User: The target is a DUF3848 domain-containing protein from Aneurinibacillus: MNKEQIRGFLDKARHAIFLGEELKEGTKPKTQEEYLELYETRVERDPLRETALLKEAITPLLSLYKEKWRYDNRAAELMTGNSLPEPEDEEGWLLEVYDEIMNTDTEEEWEYFVARFTS

The starting nanobody, numbered sequentially along its chain: EVQLLESGGGLVQPGGSLRLSCAASGFFFHLYPMSWVRQAPGKGPEWVSGISSFLSISYYAASVKGRFTISRDNSKNTLYLQMNSLRAEDTAVYYCARVDVEDDQVVFDPRGQGTLVTVSS

Predicted starting complex, target first:
């Protein structure tokens, strides 16, 4: 999987979280700030559809995301001799992705988040 | 420039409580595991507690487990340490630190000036 493909899946995930819609070619907000503004004004929510879209976008990236968790876990093992609890299922990993994306405030932060997957 | 600013230290009696805070800036706080490290007078640094970036899972040195609680608020870029049932041996300068793993070793850099906790009757 190349860097362009990884970015494409992350763009789909961002779109699913903030707009609750499938990302379609040719139109999307340009920045994280625009995504947040649209999210704040959005009235209708469909949690089941949003979760399904996020799952579709992130499932191809789960192995990369688990590598990021291993980084945290390695730190804990070195300090305590014990492993961190691992999410038991896909929903646990989706929650983590959701929380990270929701905590991204600027396009600079978004690009840094993307770079952790593609560099 | 990464900055970590510790606060909340002071003088307390044994059995007392303090809450430390660490304001972070200059990096994307939510993407990093964070820790508290302490240094008692005349001793080397001692790791106290850590909290993961994924799921905010807390973990503790045996000496403080059950008495201290680490937490983070990613929306405020702030790390906390609630210290209860304090003992004289908890006297130290407390530093918050971003955790990096390099060459299979933990690196606690950068860190701030620290905040002094003195536990004395």
């Amino acid at each position: 999987m190349n860097k362009e493909q990884i970015r494409g899946f992350l763009d789909k995930a961002r779109h699913a979280i903030f707009l609750g819609e499938e990302l379609k070619e040719g139109t999307k907000p340009k920045t994280q700030e625009e995504y947040l503004e649209l999210y704040e004004t959005r009235v209708e929510r469909d949690p089941l559809r949003e979760t399904a879209l996020l799952k579709e976008a992130i499932t191809p990236l789960l192995s990369l995301y688990k590598e990021k968790w291993r980084y945290d876990n390695r730190a804990a093992e070195l300090m305590t001799g014990n492993s961190l609890p691992e999410p038991e299922d896909e929903e646990g990993w989706l929650l983590e992705v959701y929380d990270e994306i929701m905590n991204t405030d600027t396009e600079e932060e978004w690009e840094y988040f993307v770079a952790r997957f593609t560099s | 420039e990464v900055q970590l600013l510790e606060s909340g230290g002071g003088l307390v009696q044994p059995g007392g409580s303090l809450r430390l805070s660490c304001a972070a800036s200059g990096f994307f706080f939510h993407l990093y595991p964070m820790s508290w490290v302490r240094q008692a007078p005349g001793k080397g640094p001692e790791w106290v507690s850590g909290i993961s970036s994924f799921l905010s899972i807390s973990y503790y040195a045996a000496s403080v487990k059950g008495r201290f609680t680490i937490s983070r608020d990613n929306s405020k870029n702030t790390l906390y340490l609630q210290m209860n049932s304090l003992r004289a041996e908890d006297t130290a300068v407390y530093y918050c630190a971003r955790v990096d793993v390099e060459d299979d070793q933990v690196v606690f850099d950068p860190r701030g000036q620290g905040t002094l906790v003195t536990v004395s009757s």

All structures and binding outcomes here are computed, not measured.

The first mutant has S52K and V99F. In the nanobody, CDR2's S52 rests against target D72, while CDR3's V99 grazes target Y71 and A75. How does it fare?

Model: It ranks lower than the start, which remains the incumbent, or best design so far. Its new contacts cannot be modelled reliably. Both replacements are larger, so either may crowd the interface.

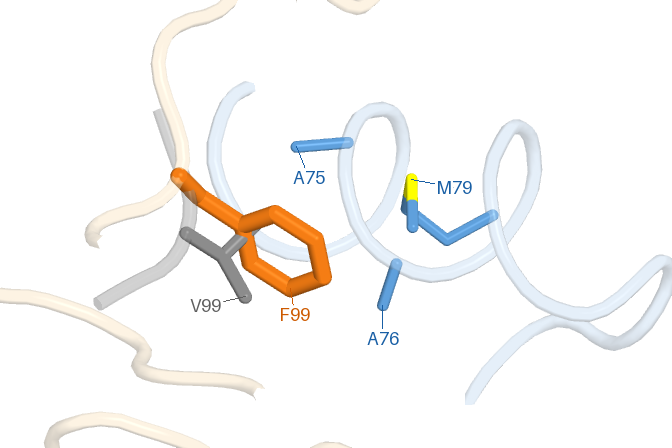
V99F is shown with the old side chain gray, the new one orange and target A75, A76 and M79 blue. Each close-up shows one of several predicted models, with close polar atoms joined by dashes; the text counts only contacts that most of the models share.

User: What about H30L and Y32I in CDR1? H30 skims target E100, N103, T104 and E109, while Y32 lies against target Y112 and hydrogen-bonds to it.

Model: Computed binding goes down, and the pose is uncertain. Isoleucine's side chain cannot hydrogen-bond, a plausible cost, though H30L may contribute.

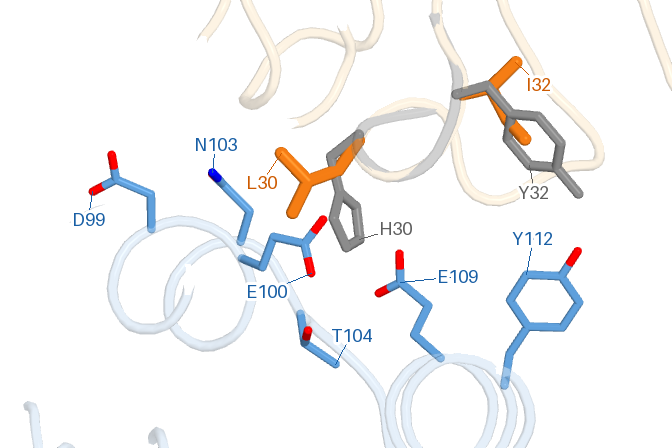
H30L and Y32I are overlaid on the incumbent's pose near target E100, E109 and Y112.

User: Next come F54S and V101L. CDR2's F54 contacts target Y65, K68, E96 and E100, and CDR3's V101 contacts target Y71 and A75. Their backbone hydrogen bonds go to D72 and Y71, respectively.

Model: This is a poorer predicted binder, with no dependable placement. Serine probably leaves the ring's space empty, but its effect cannot be separated from leucine's.

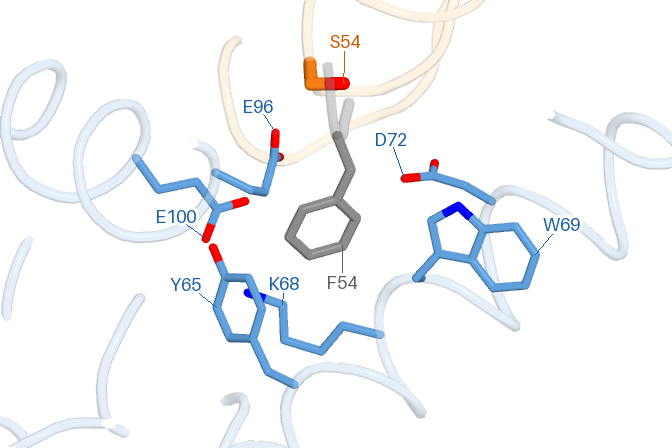
F54S is overlaid on the incumbent's pose among target Y65, K68, D72 and E96.

User: CDR2's S53 makes backbone and side-chain hydrogen bonds to target D72. What does S53R do?

Model: The mutant ranks lower, and its contacts are unresolved. Arginine could in principle pair with aspartate, but this spot seems to suit a short hydroxyl side chain.

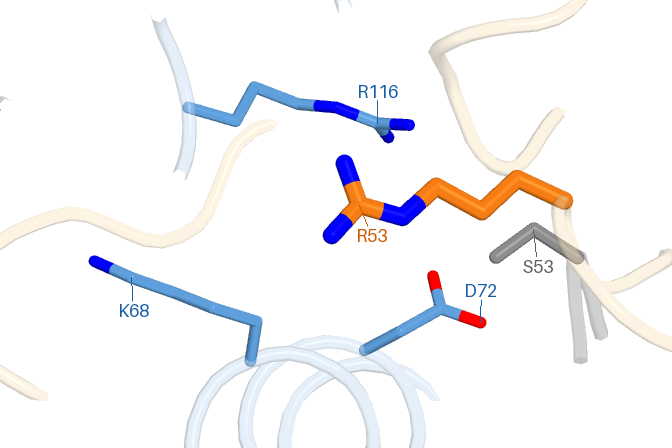
S53R appears with target K68, D72 and R116.

User: And F54K alone, replacing the ring beside target Y65, K68, E96 and E100?

Model: Computed binding drops, with no trustworthy pose. Despite the nearby glutamates, a positive charge apparently cannot replace the ring's broad packing surface.

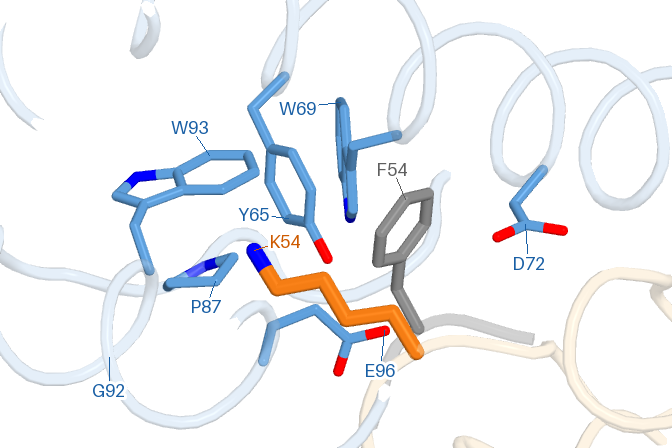
F54K is superimposed on the incumbent's pose near target W69, W93 and E96.

User: Suppose that ring changes through F54H, alongside D104W in CDR3, where D104 forms a salt bridge with target R74.

Model: That pair ranks lower and cannot be placed with confidence. Histidine is more polar than phenylalanine, and tryptophan cannot keep the salt bridge; either could matter.

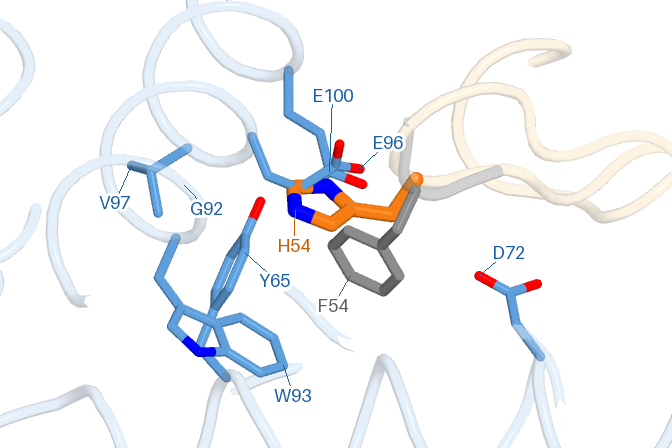
F54H is set on the incumbent's pose beside target Y65, W93 and E96.

User: CDR2's Y59 sits against target A76, M79, T80 and L84. How about Y59W?

Model: It makes a poorer predicted binder of uncertain geometry. The larger indole may not fit this mostly nonpolar patch.

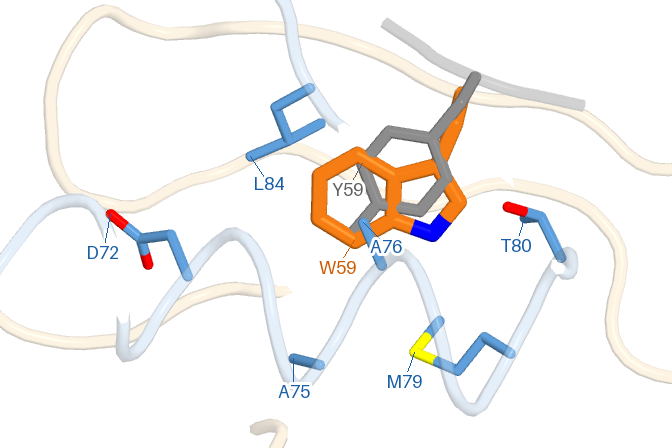
Y59W is drawn with target A76, M79, T80 and L84.

User: What about P33V with Q105E? CDR1's P33 contacts target Y71, and CDR3's Q105 just brushes target L78.

Model: Computed binding goes up sharply, and this becomes the incumbent, carrying both mutations forward. V33 rests against target D72, while E105 still only brushes L78. Replacing proline frees a backbone NH and may let the loop settle, though neither mutation is tested alone.

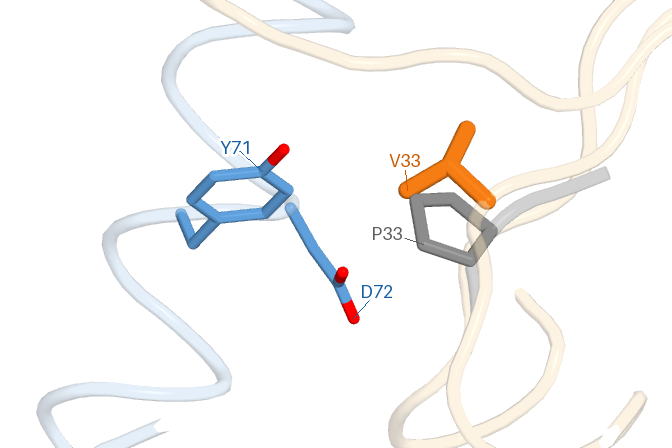
P33V appears beside target Y71 and D72.

User: CDR1's L31 now nestles against target Y112 and F113. What happens with L31Y?

Model: It ranks lower than the new incumbent. Y31 contacts target R116 instead, suggesting that the bigger side chain cannot occupy leucine's place against the aromatic pair.

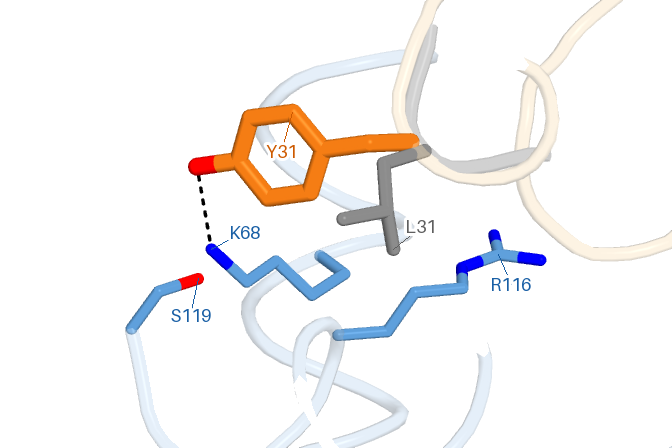
L31Y is shown near target K68, R116 and S119, with the incumbent laid onto the new pose.

User: And F28K with L31V? CDR1's F28 lies against target E109 and Y112, and L31 against target Y112 and F113.

Model: Computed binding falls steeply, leaving no reliable pose. Losing the ring, shortening the leucine or both may strip packing from Y112.

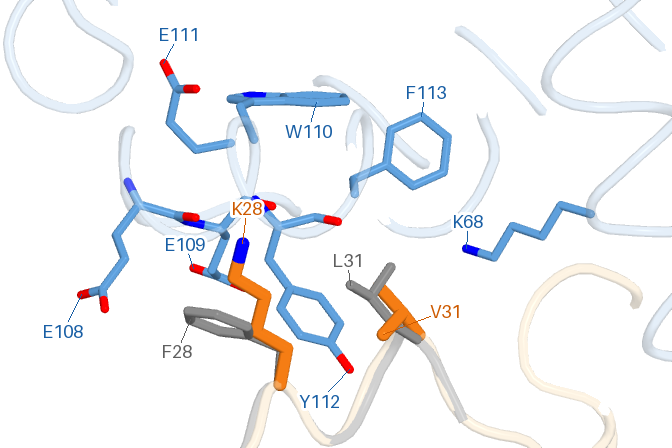
F28K and L31V are overlaid on the incumbent's pose near target E109, Y112 and F113.

User: Next are Y32Q and S52N. Y32 hydrogen-bonds to target Y112 and leans on it and R116, while S52 touches target D72.

Model: This is a far poorer predicted binder, and its contacts are unclear. Glutamine lacks the aromatic face, and asparagine may crowd D72.

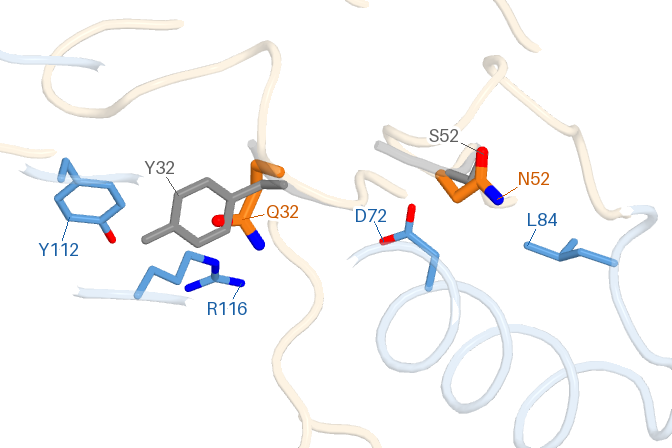
Y32Q and S52N are set on the incumbent's pose with target D72, Y112 and R116.

User: What does Y32R do alone, at that same contact with target Y112 and R116?

Model: It ranks far lower, showing that this position matters by itself. No clear pose emerges, but arginine plausibly loses ring packing and repels R116.

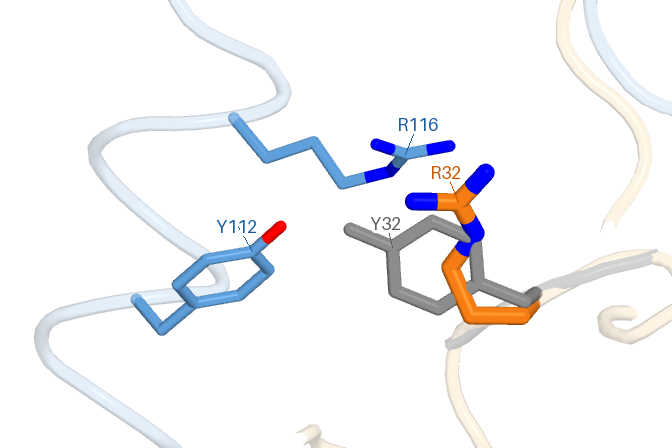
Y32R is superimposed on the incumbent's pose beside target Y112 and R116.

User: How about Y32H there, with H30G? H30 lightly touches target E100, T104 and E109.

Model: Computed binding goes far down, and the placement is doubtful. Histidine may not reach tyrosine's partners, while glycine could loosen the loop.

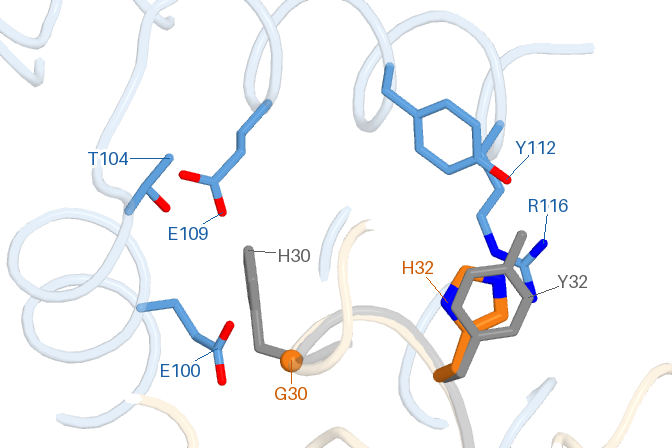
H30G and Y32H are overlaid on the incumbent's pose near target E100, Y112 and R116.

User: Consider L31F and S53G, where L31 contacts target Y112 and F113 and S53 hydrogen-bonds to target D72.

Model: The result is a much poorer predicted binder without a dependable structure. Glycine removes the hydroxyl that bonds to D72, and phenylalanine may be too bulky, as tyrosine seems to be.

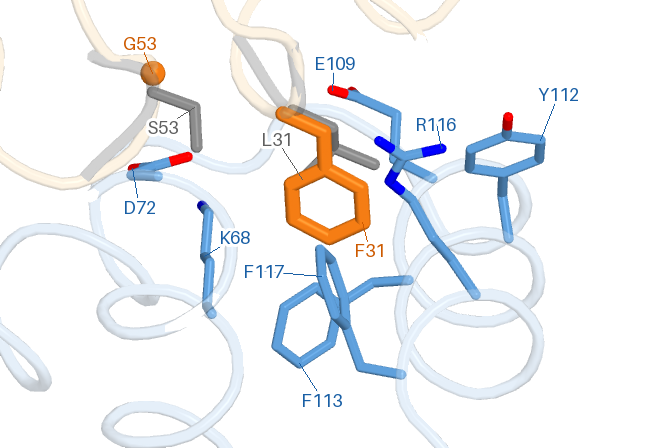
L31F and S53G are set on the incumbent's pose with target D72, Y112 and F113.

User: What of F28Y and V101I? F28 contacts target E109 and Y112. V101 meets target Y71, A75 and L78, with a backbone hydrogen bond to Y71.

Model: Although both mutations are conservative, the mutant ranks far lower. Either site may lack room for extra bulk, but there are no reliable contacts to explain so large a drop.

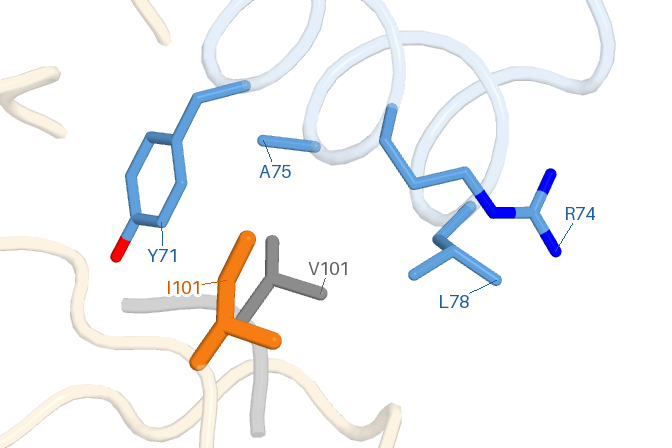
V101I is overlaid on the incumbent's pose among target Y71, R74, A75 and L78.

User: And V101T alone, replacing that valine against target Y71, A75 and L78?

Model: It is a better predicted binder and becomes the incumbent. T101 contacts target R74 and A75 and gives up the bond to target Y71. Nanobody V33 and V99 gain backbone hydrogen bonds to Y71, and V33 also packs against it. Threonine's polarity, at about valine's size, may let the loops reseat.

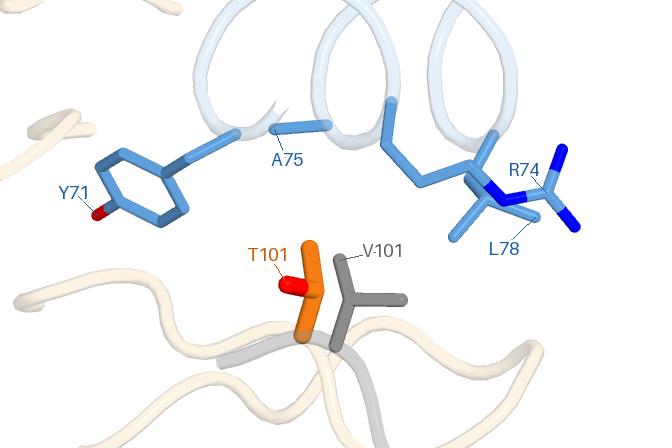
V101T appears with target Y71, R74, A75 and L78.

User: How do F28M and Y32L fare? F28 now touches target E108, E109 and Y112. Y32 hydrogen-bonds to target Y112 and R116 and lies along the latter.

Model: Computed binding drops heavily, with the pose unresolved. Both rings and the tyrosine hydroxyl are gone, probably weakening CDR1's hold on this helix.

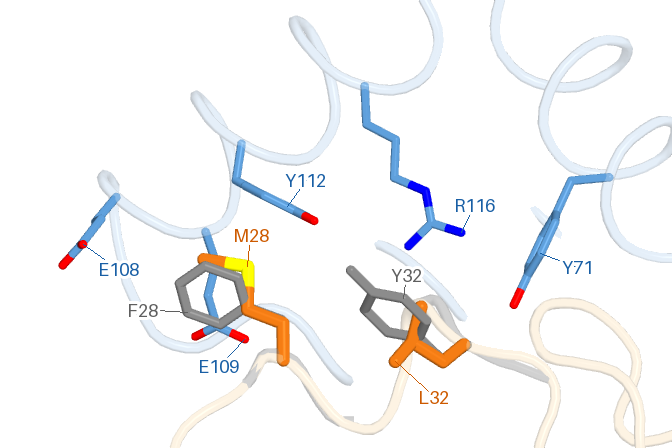
F28M and Y32L are superimposed on the incumbent's pose near target E109, Y112 and R116.

User: And F28L with S53G, changing the ring against target E108, E109 and Y112 and the serine bonded to target D72?

Model: This mutant ranks far lower and has no trustworthy placement. Lost aromatic packing, the missing hydroxyl or both could be responsible.

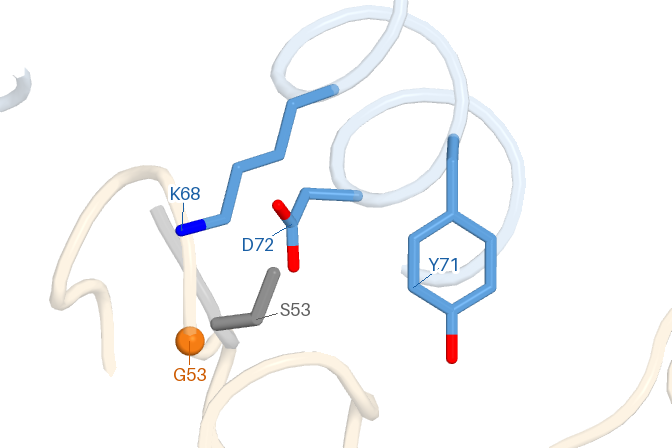
S53G is set on the incumbent's pose beside target K68, Y71 and D72.

User: Which design ranks highest overall?

Model: The one carrying P33V, V101T and Q105E, a far better predicted binder than the start, with a moderately confident modelled interface: EVQLLESGGGLVQPGGSLRLSCAASGFFFHLYVMSWVRQAPGKGPEWVSGISSFLSISYYAASVKGRFTISRDNSKNTLYLQMNSLRAEDTAVYYCARVDTEDDEVVFDPRGQGTLVTVSS

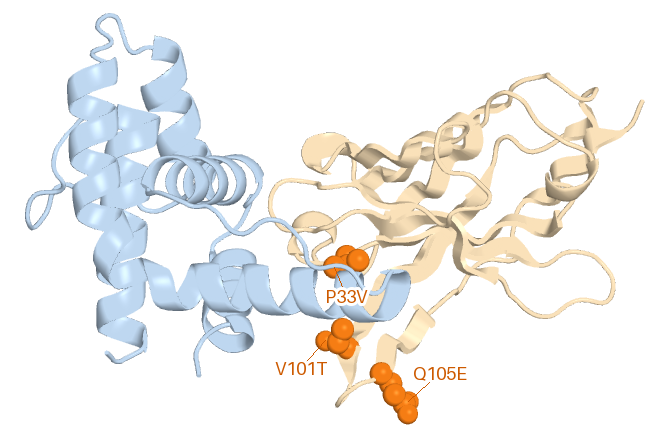
The final complex shows the target in pale blue and the nanobody in pale orange, with side chains that differ from the start as orange spheres.

User: What does this target want from a binder?

Model: The predictions favor close packing on its helices, with hydrogen bonds around target Y71 and D72. There they prefer compact nanobody residues: serines at 52 and 53, threonine at 101, and valine at 33, whose benefit is seen only together with E105.

Around that center, they favor nanobody F28, L31 and Y32 against the helix bearing target Y112 and R116, nanobody F54 near target W69 and W93, and nanobody Y59 on the patch around target M79. Support for F28, S52 and the D104 salt bridge to target R74 comes only from paired mutations. Nanobody W47, V106 and F108 also cover M79, while L55 and I57 add CDR2 packing, though these are untested.

The predictions argue against enlarging the central residues, L31 or Y59, replacing the rings at 32 and 54, or adding a long positive side chain merely because an acidic target residue is close.